# Designing a nanobody against a Salinicola DUF6482 protein

The target is a DUF6482 family protein from Salinicola, and the sequence used here may be one domain of it.

Target sequence: MRFEEFVALAQDGQVQRLHIEALSPADYQYRAYIGEESICLLNEDGSPIQERDLSQARQRLRDAGDITNMPLYLVQFMQQFDDLAAGLPRLTHRVPMSIG

The binder is a nanobody (VHH) of 113 residues.

Starting design: EVQLVESGGGVVQPGGSLRLSCVASRIDFSRHLFAWYRQTPGNQRDWLATILTSGRAGYADSVKGRFTVSRDNAKNTVYLQMNSLRPEDTALYYCRDLNADYWGQGTLVTVSS

In silico complex, binder last:
């Protein structure tokens, strides 16, 4: 889902929650939960939006405006991606947060 | 649960071609978006291409014009056609389901002269 499309849905109250996923110390991505499904937020070129840190993620959401009532979570993975490729379960820690 | 199995990696000379496959199971494949990534030792995974449900695709600048992503919904398969391969394309290649947030095990591509 494109970011602008997500913003419109979030402003309309259609987004159940947003996760900021800390995939590595310099790779934070977005996952929106809409209806019974989830989706990664994308740039115009189809690449996943990738923030270098949590402050940049907060700034992007702050700049979108009028989405402060949407539930927001930081998701931290307790395992590296290489462990996940070995078929081990994904261990996560989910922390409520505010856009700031 | 979702399963993604990559295949088609191998050793190839510079200028050569390879076609990677990613077979997905236990999902409604036609409703999911997929991406290809690659990783070299000591680096983060780099996004290469995304294939939408419509079959439209986006590419990273580093592979645009050389790589083509496609999908066959009847076979639950995503492909990465890699042409004009270079030594710097040597990496472990991953398929990702962007809806299920699931990664395959990776398939190794080695380009050496």
């Amino acid at each position: 889902m494109r970011f602008e499309e997500f913003v419109a849905l979030a402003q309309d109250g259609q987004v159940q929650r947003l996760h900021i996923e800390a995939l590595s110390p310099a790779d934070y991505q977005y996952r929106a939960y809409i209806g019974e499904e989830s989706i990664c937020l994308l740039n115009e070129d189809g690449s996943p939006i990738q923030e270098r840190d949590l402050s940049q993620a907060r700034q992007r959401l702050r700049d979108a405006g009028d989405i402060t009532n949407m539930p927001l979570y930081l998701v931290q993975f307790m395992q590296q991606f290489d462990d996940l490729a070995a078929g081990l379960p994904r261990l996560t820690h989910r922390v409520p947060m505010s856009i700031g | 649960e979702v399963q993604l199995v990559e295949s088609g990696g191998g050793v190839v000379q510079p200028g050569g071609s390879l076609r990677l496959s990613c077979v997905a199971s236990r999902i409604d494949f036609s409703r999911h978006l997929f991406a290809w990534y690659r990783q070299t030792p000591g680096n983060q995974r780099d996004w290469l291409a995304t294939i939408l449900t419509s079959g439209r695709a986006g590419y990273a600048d580093s592979v645009k014009g050389r790589f083509t992503v496609s999908r066959d919904n009847a076979k639950n398969t995503v492909y990465l056609q890699m042409n004009s391969l270079r030594p710097e394309d040597t990496a472990l290649y991953y398929c990702r389901d962007l809806n299920a947030d699931y990664w395959g095990q990776g398939t190794l591509v080695t380009v050496s002269s």

The site on the target includes strands carrying E21, Q29, R31 and S38 to L42, a loop from D45 to P48, and a helical stretch with F81 and D82 that leads into another loop. Numbering runs sequentially along each chain and follows no antibody scheme.

All structures here are models, and every verdict on binding is computed from them, not measured. Each mutant makes one replacement in the nanobody and is compared with the working design, the best one up to that point.

## CDR2 and neighboring CDR1

What does L52Y, in CDR2, do to the starting design?

Prediction: L52Y strongly stabilizes the complex. The leucine has no consistent partner, whereas the tyrosine rests against target L42. Its larger ring probably reaches nonpolar surface that leucine cannot cover. Framework R45 loses its contact with target F81, apparently at a tolerable cost. This mutant becomes the working design.

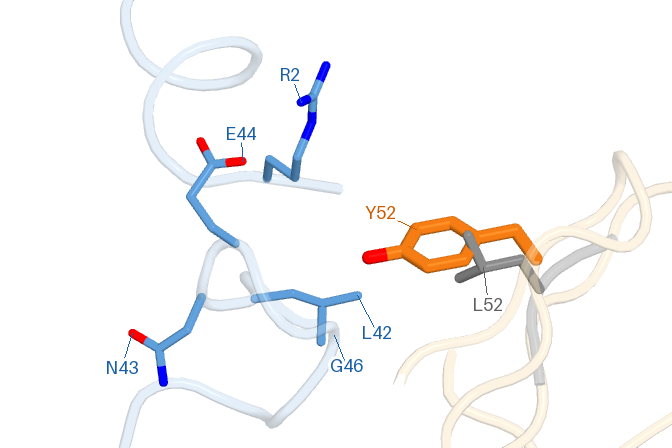
L52Y near target R2, L42 and G46, with the old side chain in gray, the new one in orange and target residues in blue. Only one of the repeated predictions is pictured each time, with dashes for its possible hydrogen bonds; the text goes by what most predictions agree on, which may be fewer bonds.

How does the complex respond to L33P in CDR1?

Prediction: The replacement destabilizes it. Leucine lies against target I39, but proline makes no lasting contact. In CDR3, L98 also loses its main-chain hydrogen bond with target C40, although Y52 gains a bond to the backbone of target G46. Proline's short reach and constrained backbone could both contribute. L33 stays.

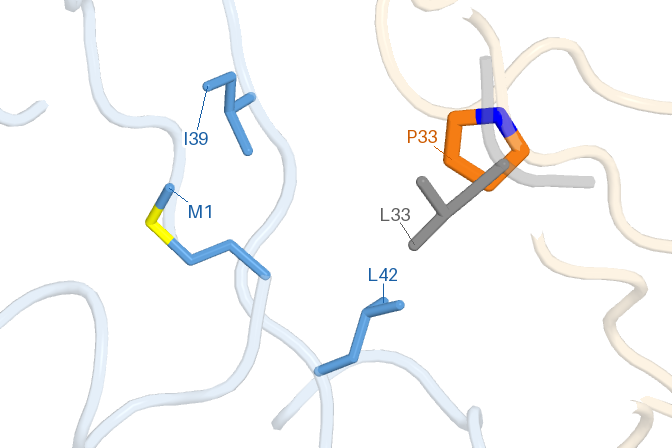
L33P with target M1, I39 and L42.

What follows from T50I in CDR2?

Prediction: The complex is greatly destabilized. Threonine sits against target G46 and hydrogen bonds to its backbone. The model cannot place the isoleucine mutant on the target with confidence, so its contacts are unknown. Isoleucine is bulkier and has no hydroxyl, and either difference might matter so close to the target's main chain. T50 is kept.

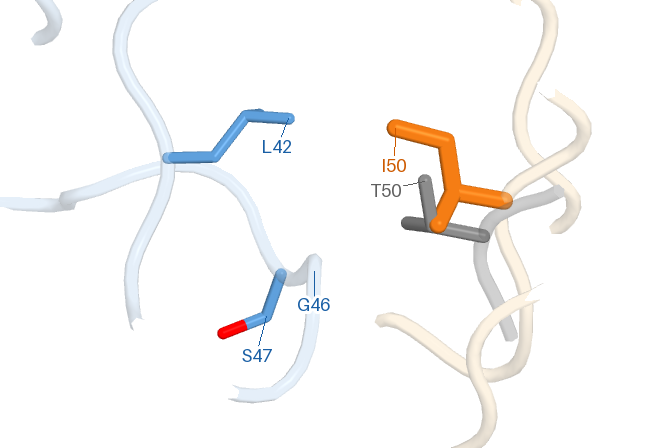
T50I beside target L42, G46 and S47.

What is the effect of R56S, also in CDR2?

Prediction: R56S stabilizes the complex. The arginine lies near target R2, putting two positive charges together, while serine has no regular contact with the target. Relief of that repulsion is the likely benefit, even though the nanobody's R31 loses its salt bridge with target E37. The working design now carries L52Y and R56S.

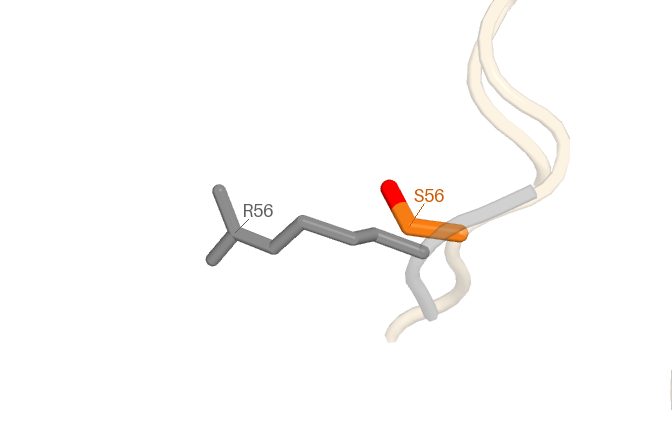
R56S, with no target residue close enough to be drawn.

How does G58A in CDR2 fare?

Prediction: It destabilizes the complex. Glycine only grazes target D45, and alanine grazes both D45 and G46. Around it, three packing contacts with the target disappear: W47 with D45, T50 with G46, and L98 with L42. Other contacts form, including framework W103 with target F81, but do not compensate. Even a methyl group may shift how the nanobody sits on this loop, and G58 remains.

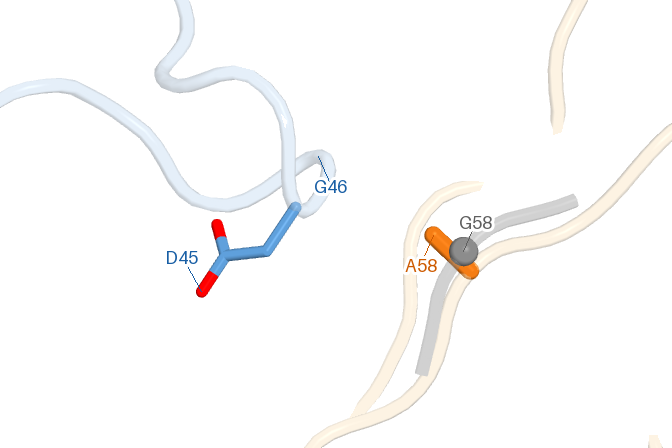
G58A next to target D45 and G46.

What happens with Y52D in CDR2?

Prediction: Destabilization is the result. In the working design, the tyrosine lies against both R2 and L42 of the target. Aspartate holds on to neither and forms no salt bridge with R2. It seems too short and too polar to replace the ring, so Y52 stays.

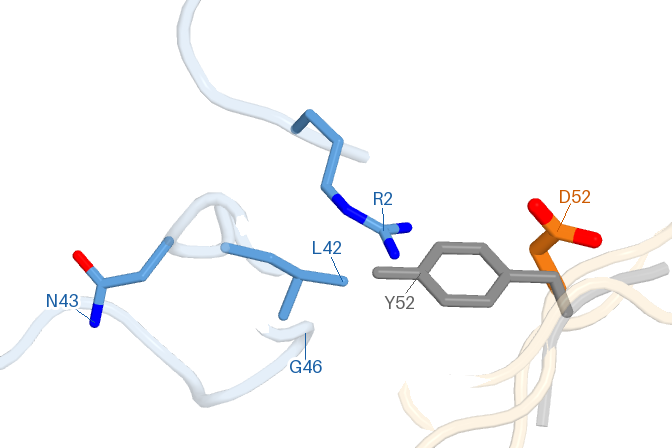
Y52D with target R2, L42, N43 and G46.

What does T50V do at its CDR2 position?

Prediction: T50V destabilizes the complex by a wide margin. Valine is about the size of threonine and still sits against target G46, but cannot hydrogen bond to it. The contacts of W47, L98 and N99 with target D45, L42 and I39, respectively, also go, while framework Q44 gains a bond to target S24. Both valine and isoleucine lack the hydroxyl, which points to that group as the reason threonine is favored. T50 is retained.

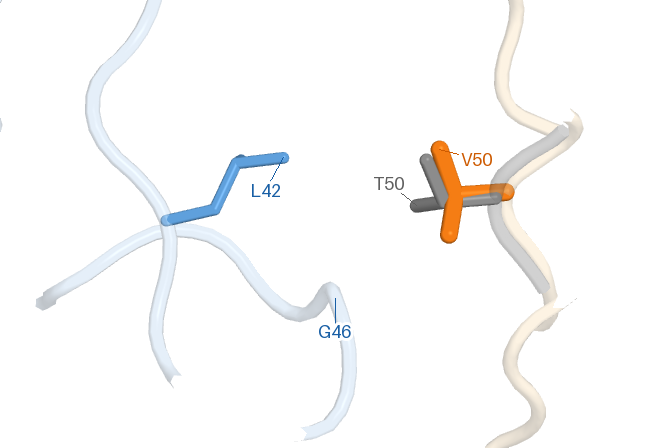
T50V beside target L42 and G46.

## CDR3 and the target strands

How does N99S in CDR3 affect the complex?

Prediction: The complex is markedly destabilized. Serine keeps the hydrogen bonds that this position's backbone makes to target R31 and S38, but loses asparagine's contact with target I39. D101 gains a backbone bond to target R90. The shorter side chain may fit the strand less well, though the contact changes seem small for so large an effect. N99 stays.

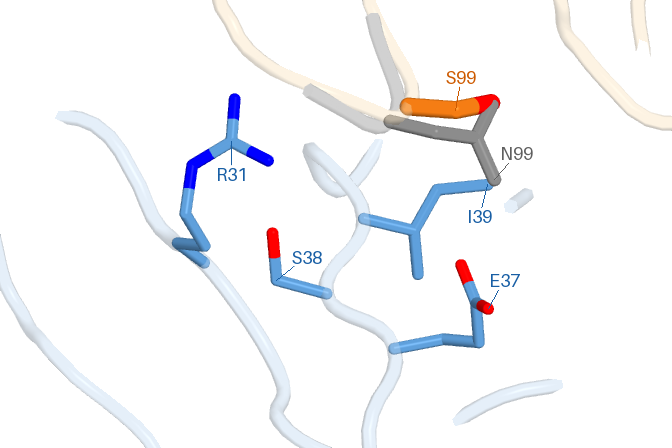
N99S with target R31, E37, S38 and I39.

## CDR1 and CDR2 around the target's L42 region

What comes of G58T in CDR2?

Prediction: G58T destabilizes the complex. Where glycine scarcely meets target D45, threonine presses against it and hydrogen bonds to its backbone. Yet, as with alanine, T50 loses its packing against target G46 and L98 its packing against target L42. A side chain here may disturb the surrounding fit by more than a new bond is worth. The working design keeps G58.

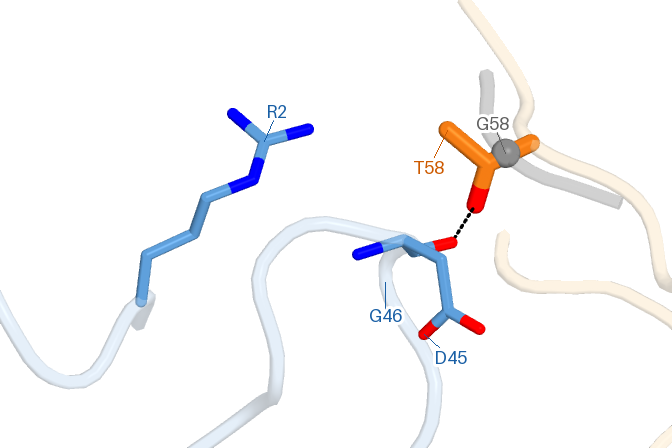
G58T near target R2, D45 and G46.

How does the complex take L33E in CDR1?

Prediction: Its stability is essentially unchanged. In the current working design, leucine only brushes target M1, I39 and L42. Glutamate lies against I39 and hydrogen bonds to the backbone of M1, but also brings its negative charge near target E5, so gains and costs may cancel. Unlike proline, both residues reach I39. L33 is left in place.

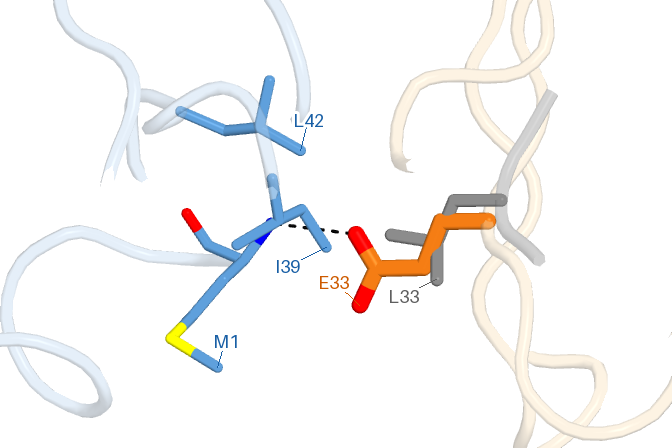
L33E with target M1, I39 and L42.

What does Y52S in CDR2 change?

Prediction: It sharply destabilizes the complex. Serine gives up the tyrosine's contacts with target R2 and L42, and a restored salt bridge between nanobody R31 and target E37 does not make up for them. Leucine, aspartate and serine all lack a stable contact here, suggesting that the ring's reach and broad face are what count. Y52 is kept.

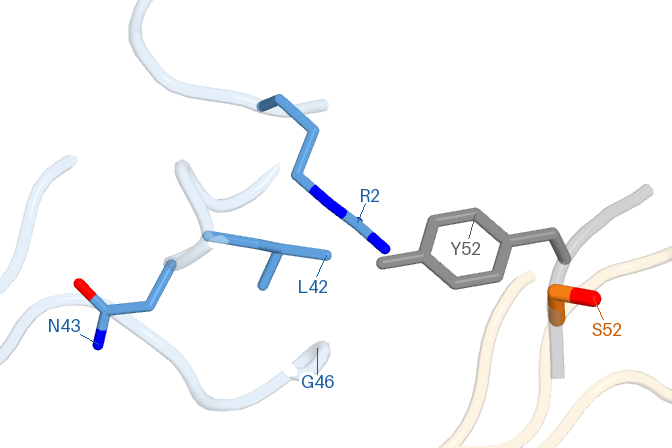
Y52S with target R2, L42, N43 and G46.

What is the outcome of Y59H in CDR2?

Prediction: The complex is about as stable as before. Tyrosine and histidine each make only a glancing contact with target D45, so the choice of ring probably matters little at this edge of the interface. Y59 stays.

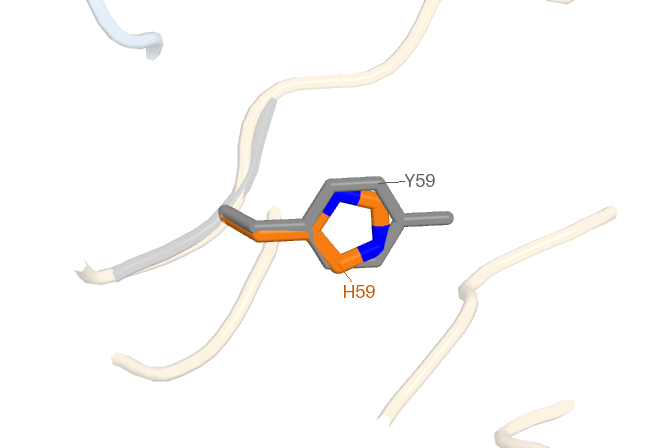
Y59H, with no target residue near enough to be shown.

What about H32R in CDR1?

Prediction: This replacement destabilizes the complex. Histidine lightly touches target E37, but arginine forms neither a salt bridge with it nor any other persistent contact. L98 also stops packing against target C40. The cost may therefore be indirect, and the contacts do not show how it arises. H32 remains.

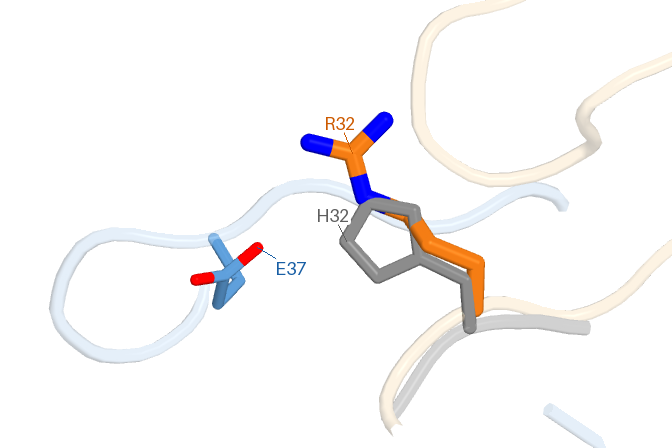
H32R near target E37.

## CDR3 near target R31, and the edge of CDR2

How does D101L in CDR3 perform?

Prediction: D101L stabilizes the complex. Aspartate lies against target R31 and forms salt bridges with both R31 and R90, but it is also close to the negative target E21. Leucine gives up the bridges and keeps the packing against R31. Removing the repulsion and covering the arginine with a nonpolar group probably outweighs the lost ion pairs.

The loop's other contacts rearrange. R96 gains a hydrogen bond to target Q29, N99 gains one to the backbone of target S38, and A100 takes over from N99 in making a backbone bond to target R31. L98 leaves target L42 and N99 leaves target I39, so neither contact appears indispensable. D101L joins L52Y and R56S in the working design.

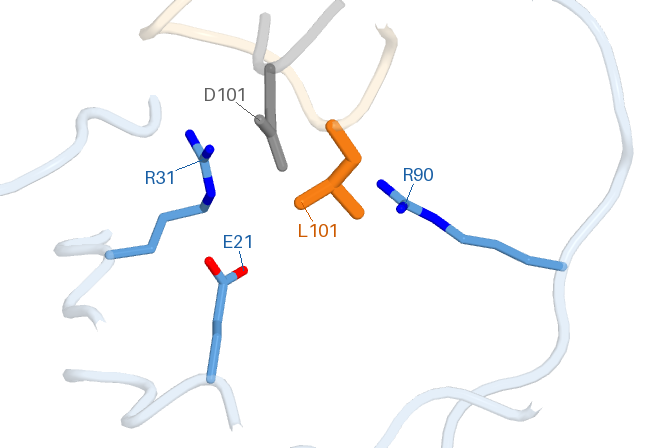
D101L among target E21, R31 and R90.

What does A57T in CDR2 do?

Prediction: Stability hardly moves. Neither alanine nor threonine keeps a contact with the target, so the added hydroxyl and methyl seem to have nothing to engage. A57 is retained.

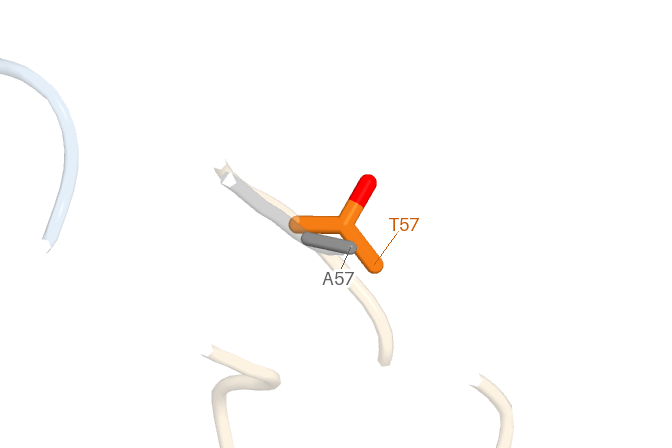
A57T, with no target residue within drawing range.

What results from Y102W in CDR3?

Prediction: The complex is neither stabilized nor destabilized appreciably. Tyrosine just skims target G87, while tryptophan settles against G87 and L88. The contacts do not explain why this extra coverage brings no benefit. Y102 stays.

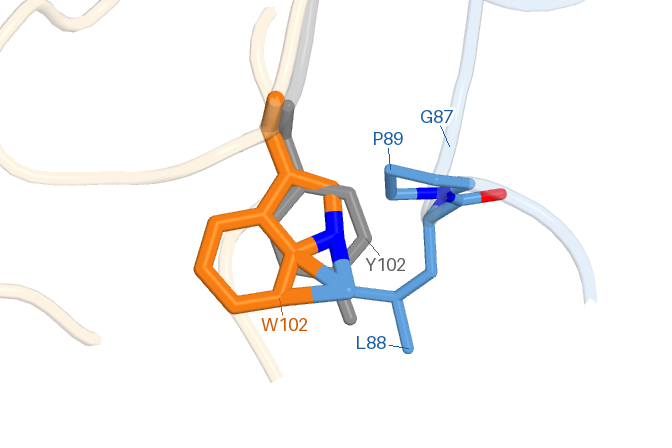
Y102W beside target G87, L88 and P89.

How does L101A in CDR3 compare with the working design?

Prediction: It destabilizes the complex. Leucine rests against target R31, whereas alanine makes only faint contact with R31 and P89. A100 loses its backbone bond to target R31, and L33 its packing against target I39. Being uncharged is apparently insufficient here, and some bulk seems necessary too. L101 is kept.

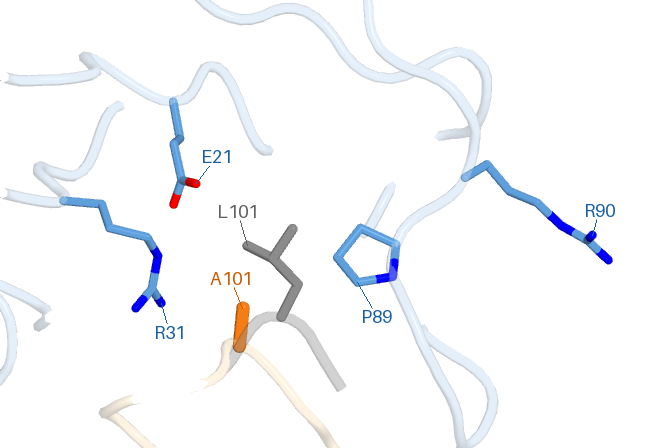
L101A with target E21, R31, P89 and R90.

What does L101V do at the same position?

Prediction: The complex stays about equally stable. Valine preserves the packing against target R31, and Y102 gains a contact with target P89. Taken with aspartate and alanine, this suggests that the position suits a nonpolar side chain large enough to lie along the arginine. The working design keeps L101.

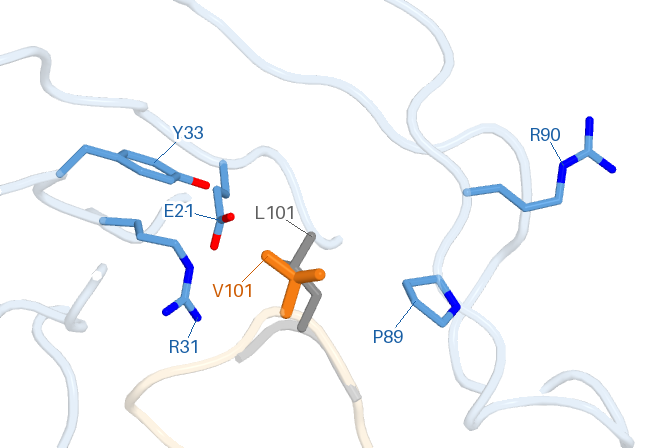
L101V with target E21, R31, Y33, P89 and R90.

## The assembled interface

The best design overall carries L52Y, R56S and D101L. It is predicted to form a far more stable complex than the starting design, and its interface is modeled with confidence.

Final design: EVQLVESGGGVVQPGGSLRLSCVASRIDFSRHLFAWYRQTPGNQRDWLATIYTSGSAGYADSVKGRFTVSRDNAKNTVYLQMNSLRPEDTALYYCRDLNALYWGQGTLVTVSS

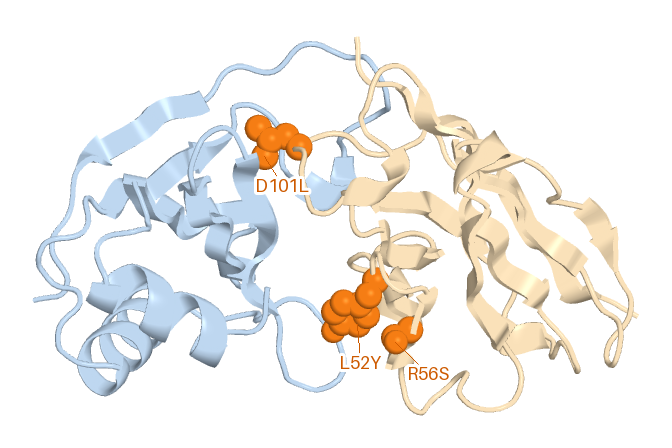
The whole final complex, with the target in pale blue, the nanobody in pale orange and the side chains that differ from the start as orange spheres.

## What the target wants from a binder

At the target's D45 to P48 loop, the predictions favor a close fit. Nanobody W47 covers the loop, T50 offers a hydroxyl to the backbone of G46, and position 58 does best as glycine. Next to this, they favor a large aromatic side chain, Y52, against target L42.

Along the target strands, the modeled interface relies on CDR3. The backbone of residues 98 to 100 hydrogen bonds to target R31, S38 and C40, and R96 bonds to target Q29. Asparagine is much preferred to serine at 99, and leucine or valine at 101 suits target R31. Position 33 in CDR1 accepts leucine or glutamate, both of which reach target I39. Framework R45, W103 and Q105 meet target L84, F81 and A86, respectively, though none was varied.

The predictions argue against like charges facing each other, as with arginine at 56 near target R2 or aspartate at 101 near target E21. They also disfavor valine or isoleucine at 50, small residues at 52, alanine or threonine at 58, alanine at 101, proline at 33 and arginine at 32. The replacements tried at 57, 59 and 102 make little predicted difference.